Client: Which surface does this nanobody cover on acylphosphatase from Secundilactobacillus paracollinoides?

Target: MASQLISVVGRVQGVGFRWSTKRMADELNVTGWVKNERDGTVSVLAQADSETLATFVAGLKRSPSPYAVVDAVHVKPITAPVWHEFNITN

Starting nanobody: QVQLVESGGGLVQAGGSLKVSCAASGRTGSLFDMAWFRQAPGKEREFVSGIRYFGKTYYADSVKGRFTISRDNTKNTVSLQMDSLKPEDTAVYYCAAAVGFVPDLSAPGSYAYWGQGTQVTVSS

Folding the sequences together gives this model.
Amino acid sequence: MASQLISVVGRVQGVGFRWSTKRMADELNVTGWVKNERDGTVSVLAQADSETLATFVAGLKRSPSPYAVVDAVHVKPITAPVWHEFNITN
Amino acid sequence: QVQLVESGGGLVQAGGSLKVSCAASGRTGSLFDMAWFRQAPGKEREFVSGIRYFGKTYYADSVKGRFTISRDNTKNTVSLQMDSLKPEDTAVYYCAAAVGFVPDLSAPGSYAYWGQGTQVTVSS
Repeated sequence: MASQLISVVGRVQGVGFRWSTKRMADELNVTGWVKNERDGTVSVLAQADSETLATFVAGLKRSPSPYAVVDAVHVKPITAPVWHEFNITN
Repeated sequence: QVQLVESGGGLVQAGGSLKVSCAASGRTGSLFDMAWFRQAPGKEREFVSGIRYFGKTYYADSVKGRFTISRDNTKNTVSLQMDSLKPEDTAVYYCAAAVGFVPDLSAPGSYAYWGQGTQVTVSS
């Protein structure tokens, strides 16, 4: 299992992006969290096997919310505590 | 803008097989999950099968074990292989596509794009 810290850049706040991301993560069995950042980006911690993480990132690039516009997705491998579910945090 | 065009419908005897296909064109990069629905005369449109953008498949109980959905994201196509066909499978089959993640693939309101449909007729 791996952990990735993901930054999503675009029109991604106030458009249902975090909620839709949680629904997609739950379907893929990705754990971690999603939150809005003060700079207008959305941050995601995602934990799963490498193939599942690539699938999850591809979904973020397509935008899980029809109301959002995703301009870029940046991914960084990290070490993080193990999460057992996917939460929306503030 | 996305356009969906179904093909492969026709007449088949009960117990036979048929494959319907759906080609997506236009701005397909935003497409997520896709599904097949069907509608028989006098009945409401019903869910047949759905497929996530990552390949996970779902089936209505009435078609499990007989129908197989597949997709080719490089060709922007989704197909439904229908085996062991029964007269009650007779319907117009519609392709549907979502532009965001769909929590419930069986809900027709979740899909932004629909094809014109292809007729499948199963004779006894």

Consultant: It covers two helices and an adjoining loop. Numbering each chain sequentially, target M24, L28 and P64 offer nonpolar surface, R23, E27 and R62 carry charge, and the loop exposes backbone for hydrogen bonding. All structures and binding effects here are computed, not measured, and may be mistaken.

Client: What does the replacement S30R in CDR1 do?

Consultant: It is predicted to bind more tightly and becomes the baseline, the design that subsequent variants build on. Serine has no stable contact, whereas arginine hydrogen-bonds to the backbone of target R62, S65 and A68. Its reach and multiple donors probably suit the exposed carbonyls.

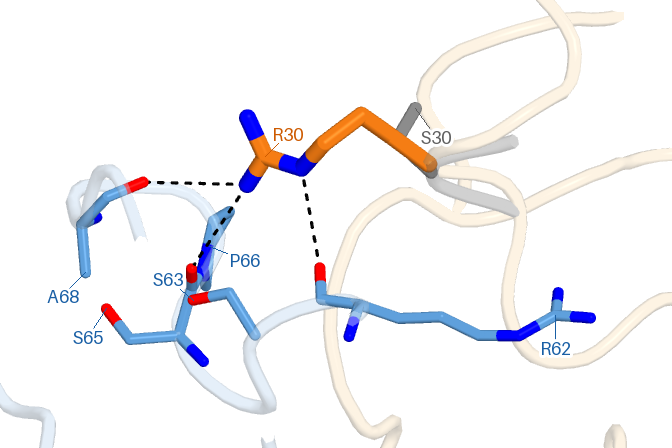
S30R beside target R62, S65 and A68, with the old side chain gray, the new orange and target residues blue. Here and below, any dashes link polar atoms that lie close in one sampled model; the discussion ignores those that don't recur across predictions.

Client: And F54L in CDR2 with F101I in CDR3?

Consultant: That variant comes out far behind in the prediction. In the baseline, F54 rests against target L28 and T55, and F101 against target R23, M24, E27 and P64. Smaller, branched side chains may fill those sites poorly, but there is no reliable pose to inspect.

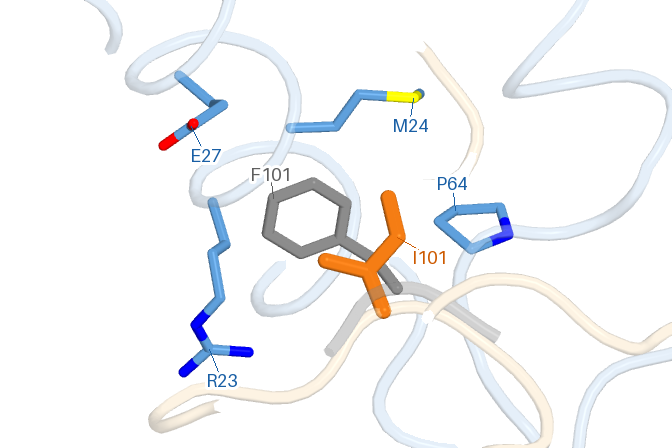
F101I with target R23, M24, E27 and P64.

Client: What about R30T and F32L in CDR1, with G100P in CDR3?

Consultant: Predicted binding is weaker. Threonine loses arginine's backbone hydrogen bonds, leucine gives up the ring's packing on target M24, G59 and R62 through P64, and proline loses glycine's light touch on the target loop. The nanobody also shifts, and no single replacement can be blamed.

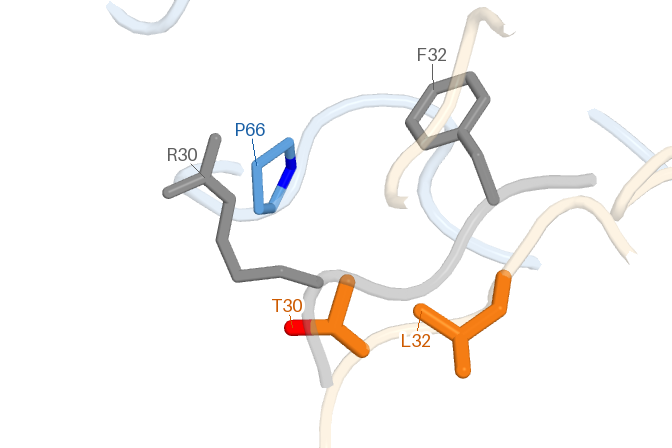
F32L and R30T near target P66, with the old binder overlaid on the new pose.

Client: How does L31I in CDR1 fare with R52G in CDR2?

Consultant: It falls behind in the prediction. Glycine removes the salt bridge to target E27, and position 31 loses its backbone hydrogen bond to target R62. Binder D33 gains a salt bridge to target R23 but also sits near the negative E27, probably a poor trade.

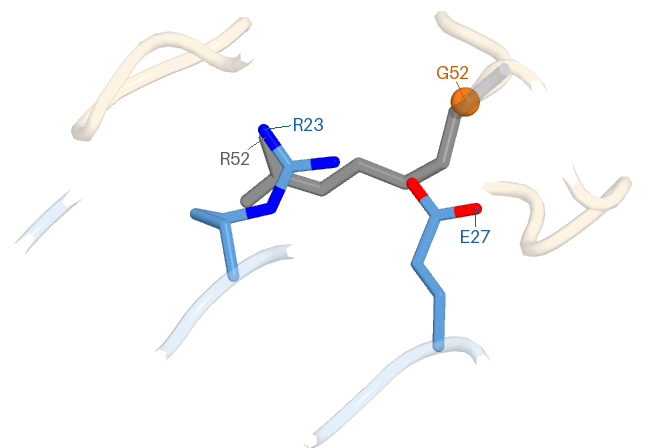
R52G near target R23 and E27, with the old binder overlaid on the new pose.

Client: What happens with F101M and P103V in CDR3?

Consultant: This variant is predicted to bind much more tightly, and both replacements join the baseline. Methionine keeps the packing on target R23, M24, E27 and P64, and the backbone pairing with P64. V103 only grazes target R23, where proline packs against it, but the backbones of binder M101 and V102 now hydrogen-bond to that arginine. A more flexible loop may allow this, though the two replacements' effects cannot be separated.

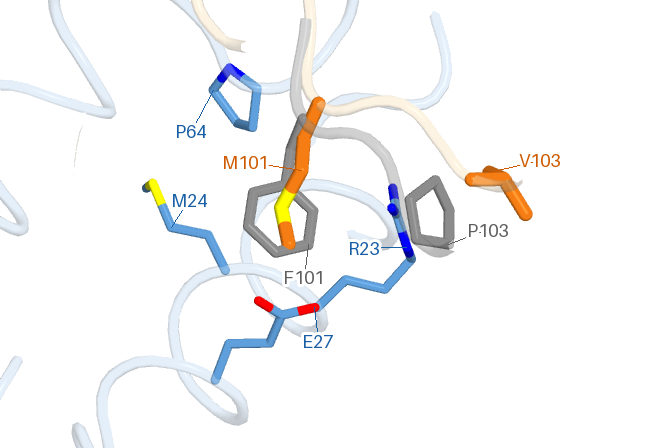
F101M and P103V with target R23, M24, E27 and P64.

Client: And G29E, Y58R and V99T, one in each CDR?

Consultant: They come out ahead in the prediction, so all three are kept. Position 29 still brushes target R62, position 58 loses a faint contact with target E27, and position 99 eases away from target P66. These contacts do not explain the gain.

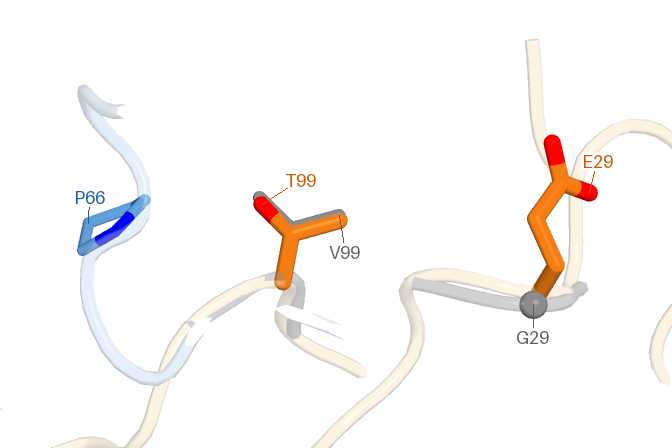
V99T and G29E, with target P66.

Client: What about R30I, F32L and V103S?

Consultant: The prediction puts them far behind, without a dependable pose. In the current baseline, R30 bonds to the backbone of target A68, F32 lies against target M24, S63 and P64, and V103 skims target R23. Disturbing the CDR1 contacts is a plausible cause.

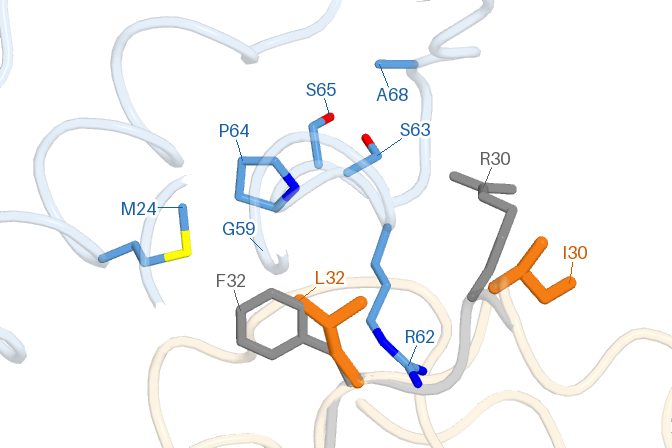
F32L and R30I with target M24, S63, P64 and A68.

Client: And just R30I and F32L?

Consultant: Binding is again predicted to be much weaker, so the loss does not require V103S. I30 cannot make arginine's bond to target A68, and L32 leans on target R62 instead of M24, S63 and P64. Binder R52 and K56 also lose packing against target E27.

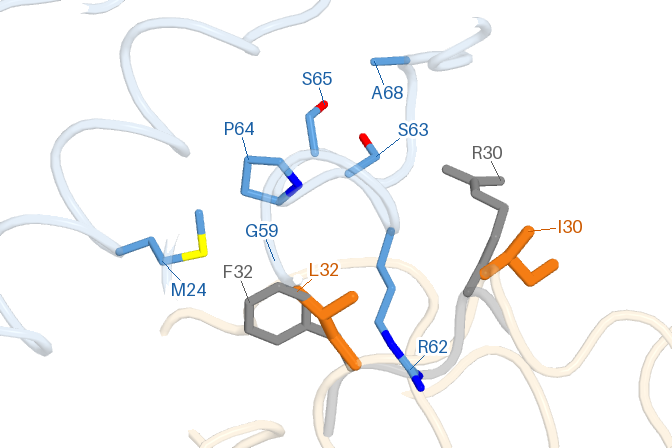
F32L and R30I with target M24, R62, P64 and A68.

Client: How do E29Y and F32Y do?

Consultant: They land far behind in the prediction. Y29 gains a backbone hydrogen bond to target R62, and Y32 bonds to the backbone of target G59 but leaves M24. Binder Y53 also loses its bond to target T55. The added hydroxyl at 32 may fit this partly nonpolar site poorly.

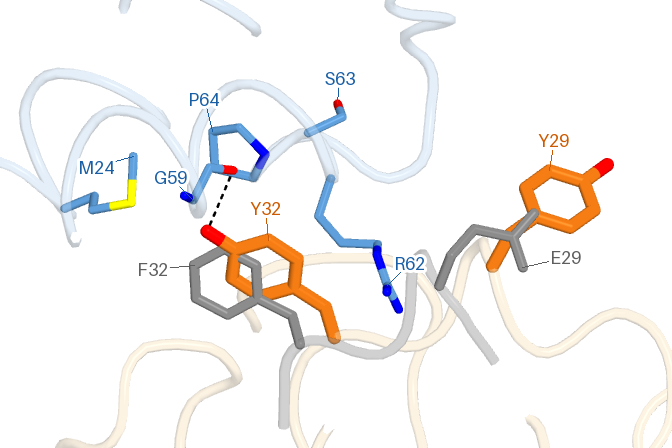
F32Y and E29Y with target M24, G59 and R62.

Client: What about G100N and V102I in CDR3?

Consultant: The pair is predicted to bind much more weakly. Glycine lightly touches target S63 through P66, whereas asparagine packs against P66. Position 102 keeps its backbone bond to target R23. The contacts leave the loss unexplained, though the loop may need glycine's backbone freedom.

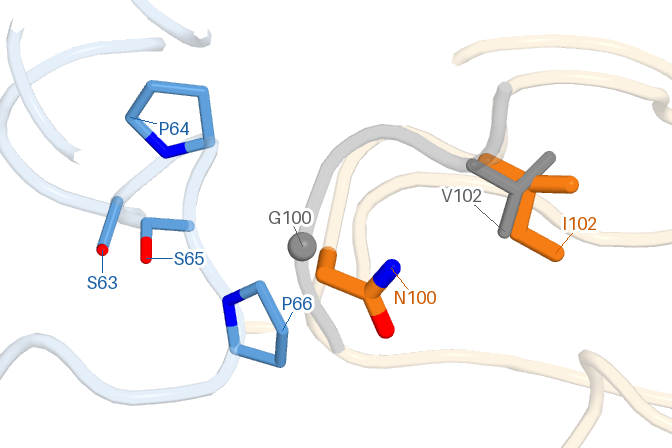
G100N and V102I with target S63 through P66.

Client: And F32W alone?

Consultant: It comes out behind in the prediction. Tryptophan keeps phenylalanine's contacts with target M24, S63 and P64 and adds G59 and R62. Touching more does not help here, perhaps because the larger ring fits less comfortably.

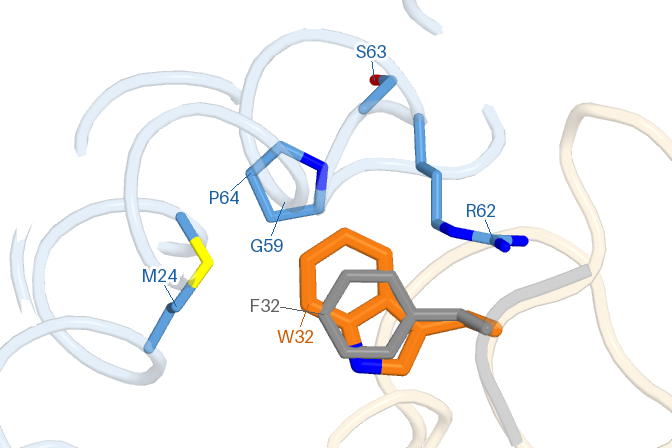
F32W with target M24, G59 and R62 through P64.

Client: What does Y53Q in CDR2 do with G100S?

Consultant: Much weaker binding is predicted, and no trustworthy pose emerges. The baseline's Y53 lies along target T55, A58, G59 and R62, hydrogen-bonding to the backbone of T55 and G59. Glutamine probably cannot replace that broad ring, although losing glycine beside the target loop may also matter.

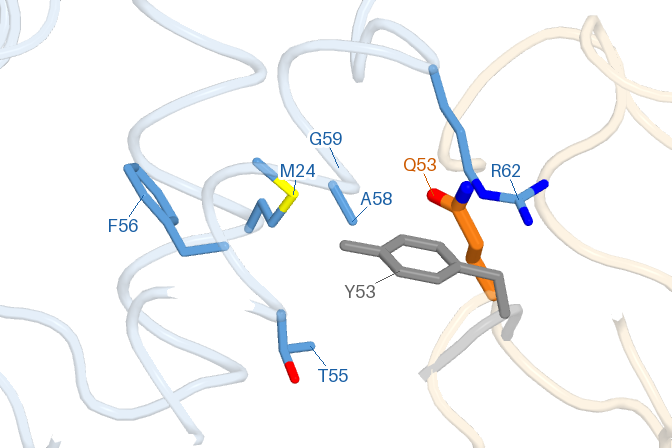
Y53Q near target T55, A58, G59 and R62, with the variant overlaid on the baseline pose.

Client: How about E29Y, R30E and F32W?

Consultant: That combination trails far behind in the prediction. Y29 and W32 add hydrogen bonds to target R62 and S63 respectively, but E30 loses the bond to target A68. Glutamate's side chain cannot donate to backbone carbonyls, which may compound the cost of F32W.

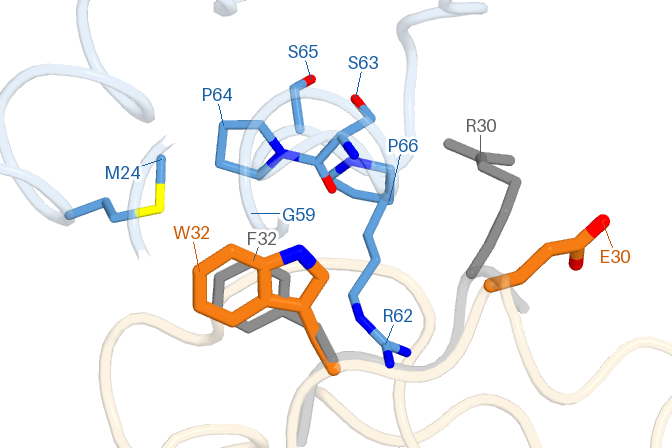
F32W and R30E with target M24, G59 and R62 through P66.

Client: And R52K?

Consultant: It is predicted to bind far more weakly. Lysine keeps both the packing and the salt bridge with target E27. Elsewhere, new hydrogen bonds form to target R62, but binder F32 loses target M24, and binder Y53 loses its T55 bond and A58 packing. Arginine's shape may help seat the neighbouring rings in a way charge alone cannot.

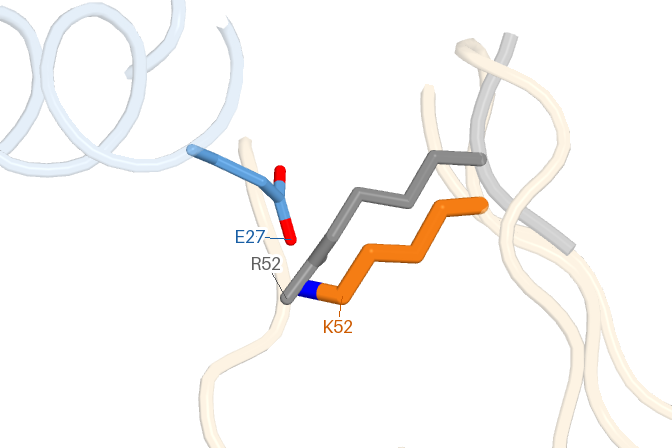
R52K with target E27.

Client: What about T28P and L31V in CDR1?

Consultant: They come out about level in the prediction, and the baseline stays. Position 28 still only grazes target R62. Position 31 bonds to that residue through its backbone, which valine preserves.

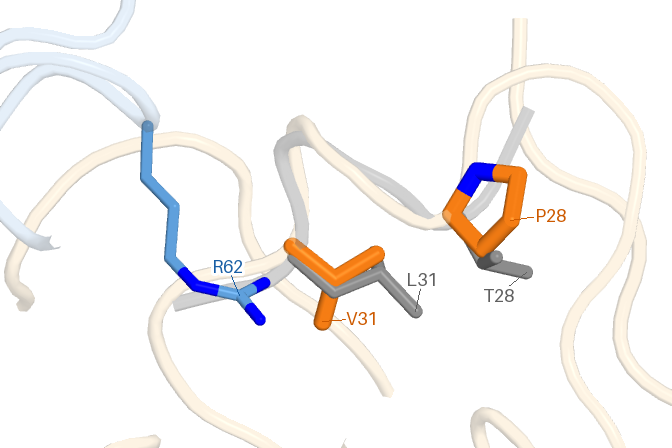
L31V and T28P with target R62.

Client: And R30A, F54L and M101I?

Consultant: Predicted binding is far weaker, with no reliable placement. Alanine removes the side chain that reaches target A68, leucine replaces the ring on target L28 and T55, and isoleucine puts a branched chain where methionine meets target R23, M24, E27 and P64. Any of these could contribute.

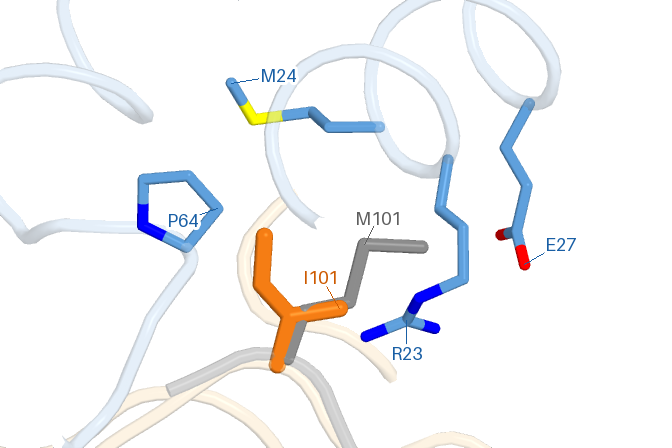
M101I near target R23, M24, E27 and P64, with the variant overlaid on the baseline pose.

Client: Which design is best overall?

Consultant: The one carrying G29E, S30R, Y58R, V99T, F101M and P103V. It has a confidently modelled interface and is predicted to bind much more tightly than the start.

Its sequence: QVQLVESGGGLVQAGGSLKVSCAASGRTERLFDMAWFRQAPGKEREFVSGIRYFGKTRYADSVKGRFTISRDNTKNTVSLQMDSLKPEDTAVYYCAAATGMVVDLSAPGSYAYWGQGTQVTVSS

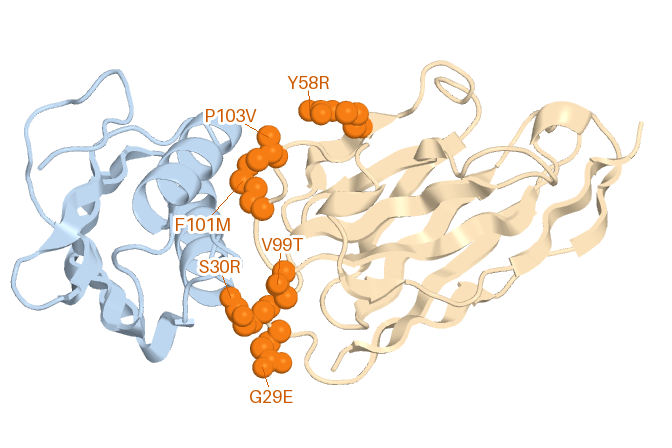
The final complex, with the target pale blue, the binder pale orange and side chains that differ from the start as orange spheres.

Client: So what does this target want from a binder?

Consultant: The predictions favor arginine at binder position 30 to reach the target loop's backbone, and phenylalanine at 32 against target M24 and P64. In CDR2, they favor keeping the rings of Y53 and F54 on the helices, with R52 and K56 pairing with target E27. In CDR3, they favor glycine at 100 and methionine at 101 together with valine at 103, an arrangement that presents backbone to target R23.

They argue directly against F32W and R52K. Leucine or tyrosine at 32, F54L with isoleucine at 101, and replacing R30, Y53 or G100 also look unfavorable, though that evidence comes from combined replacements. Side-chain shape appears to matter more here than simply adding contacts or conserving charge.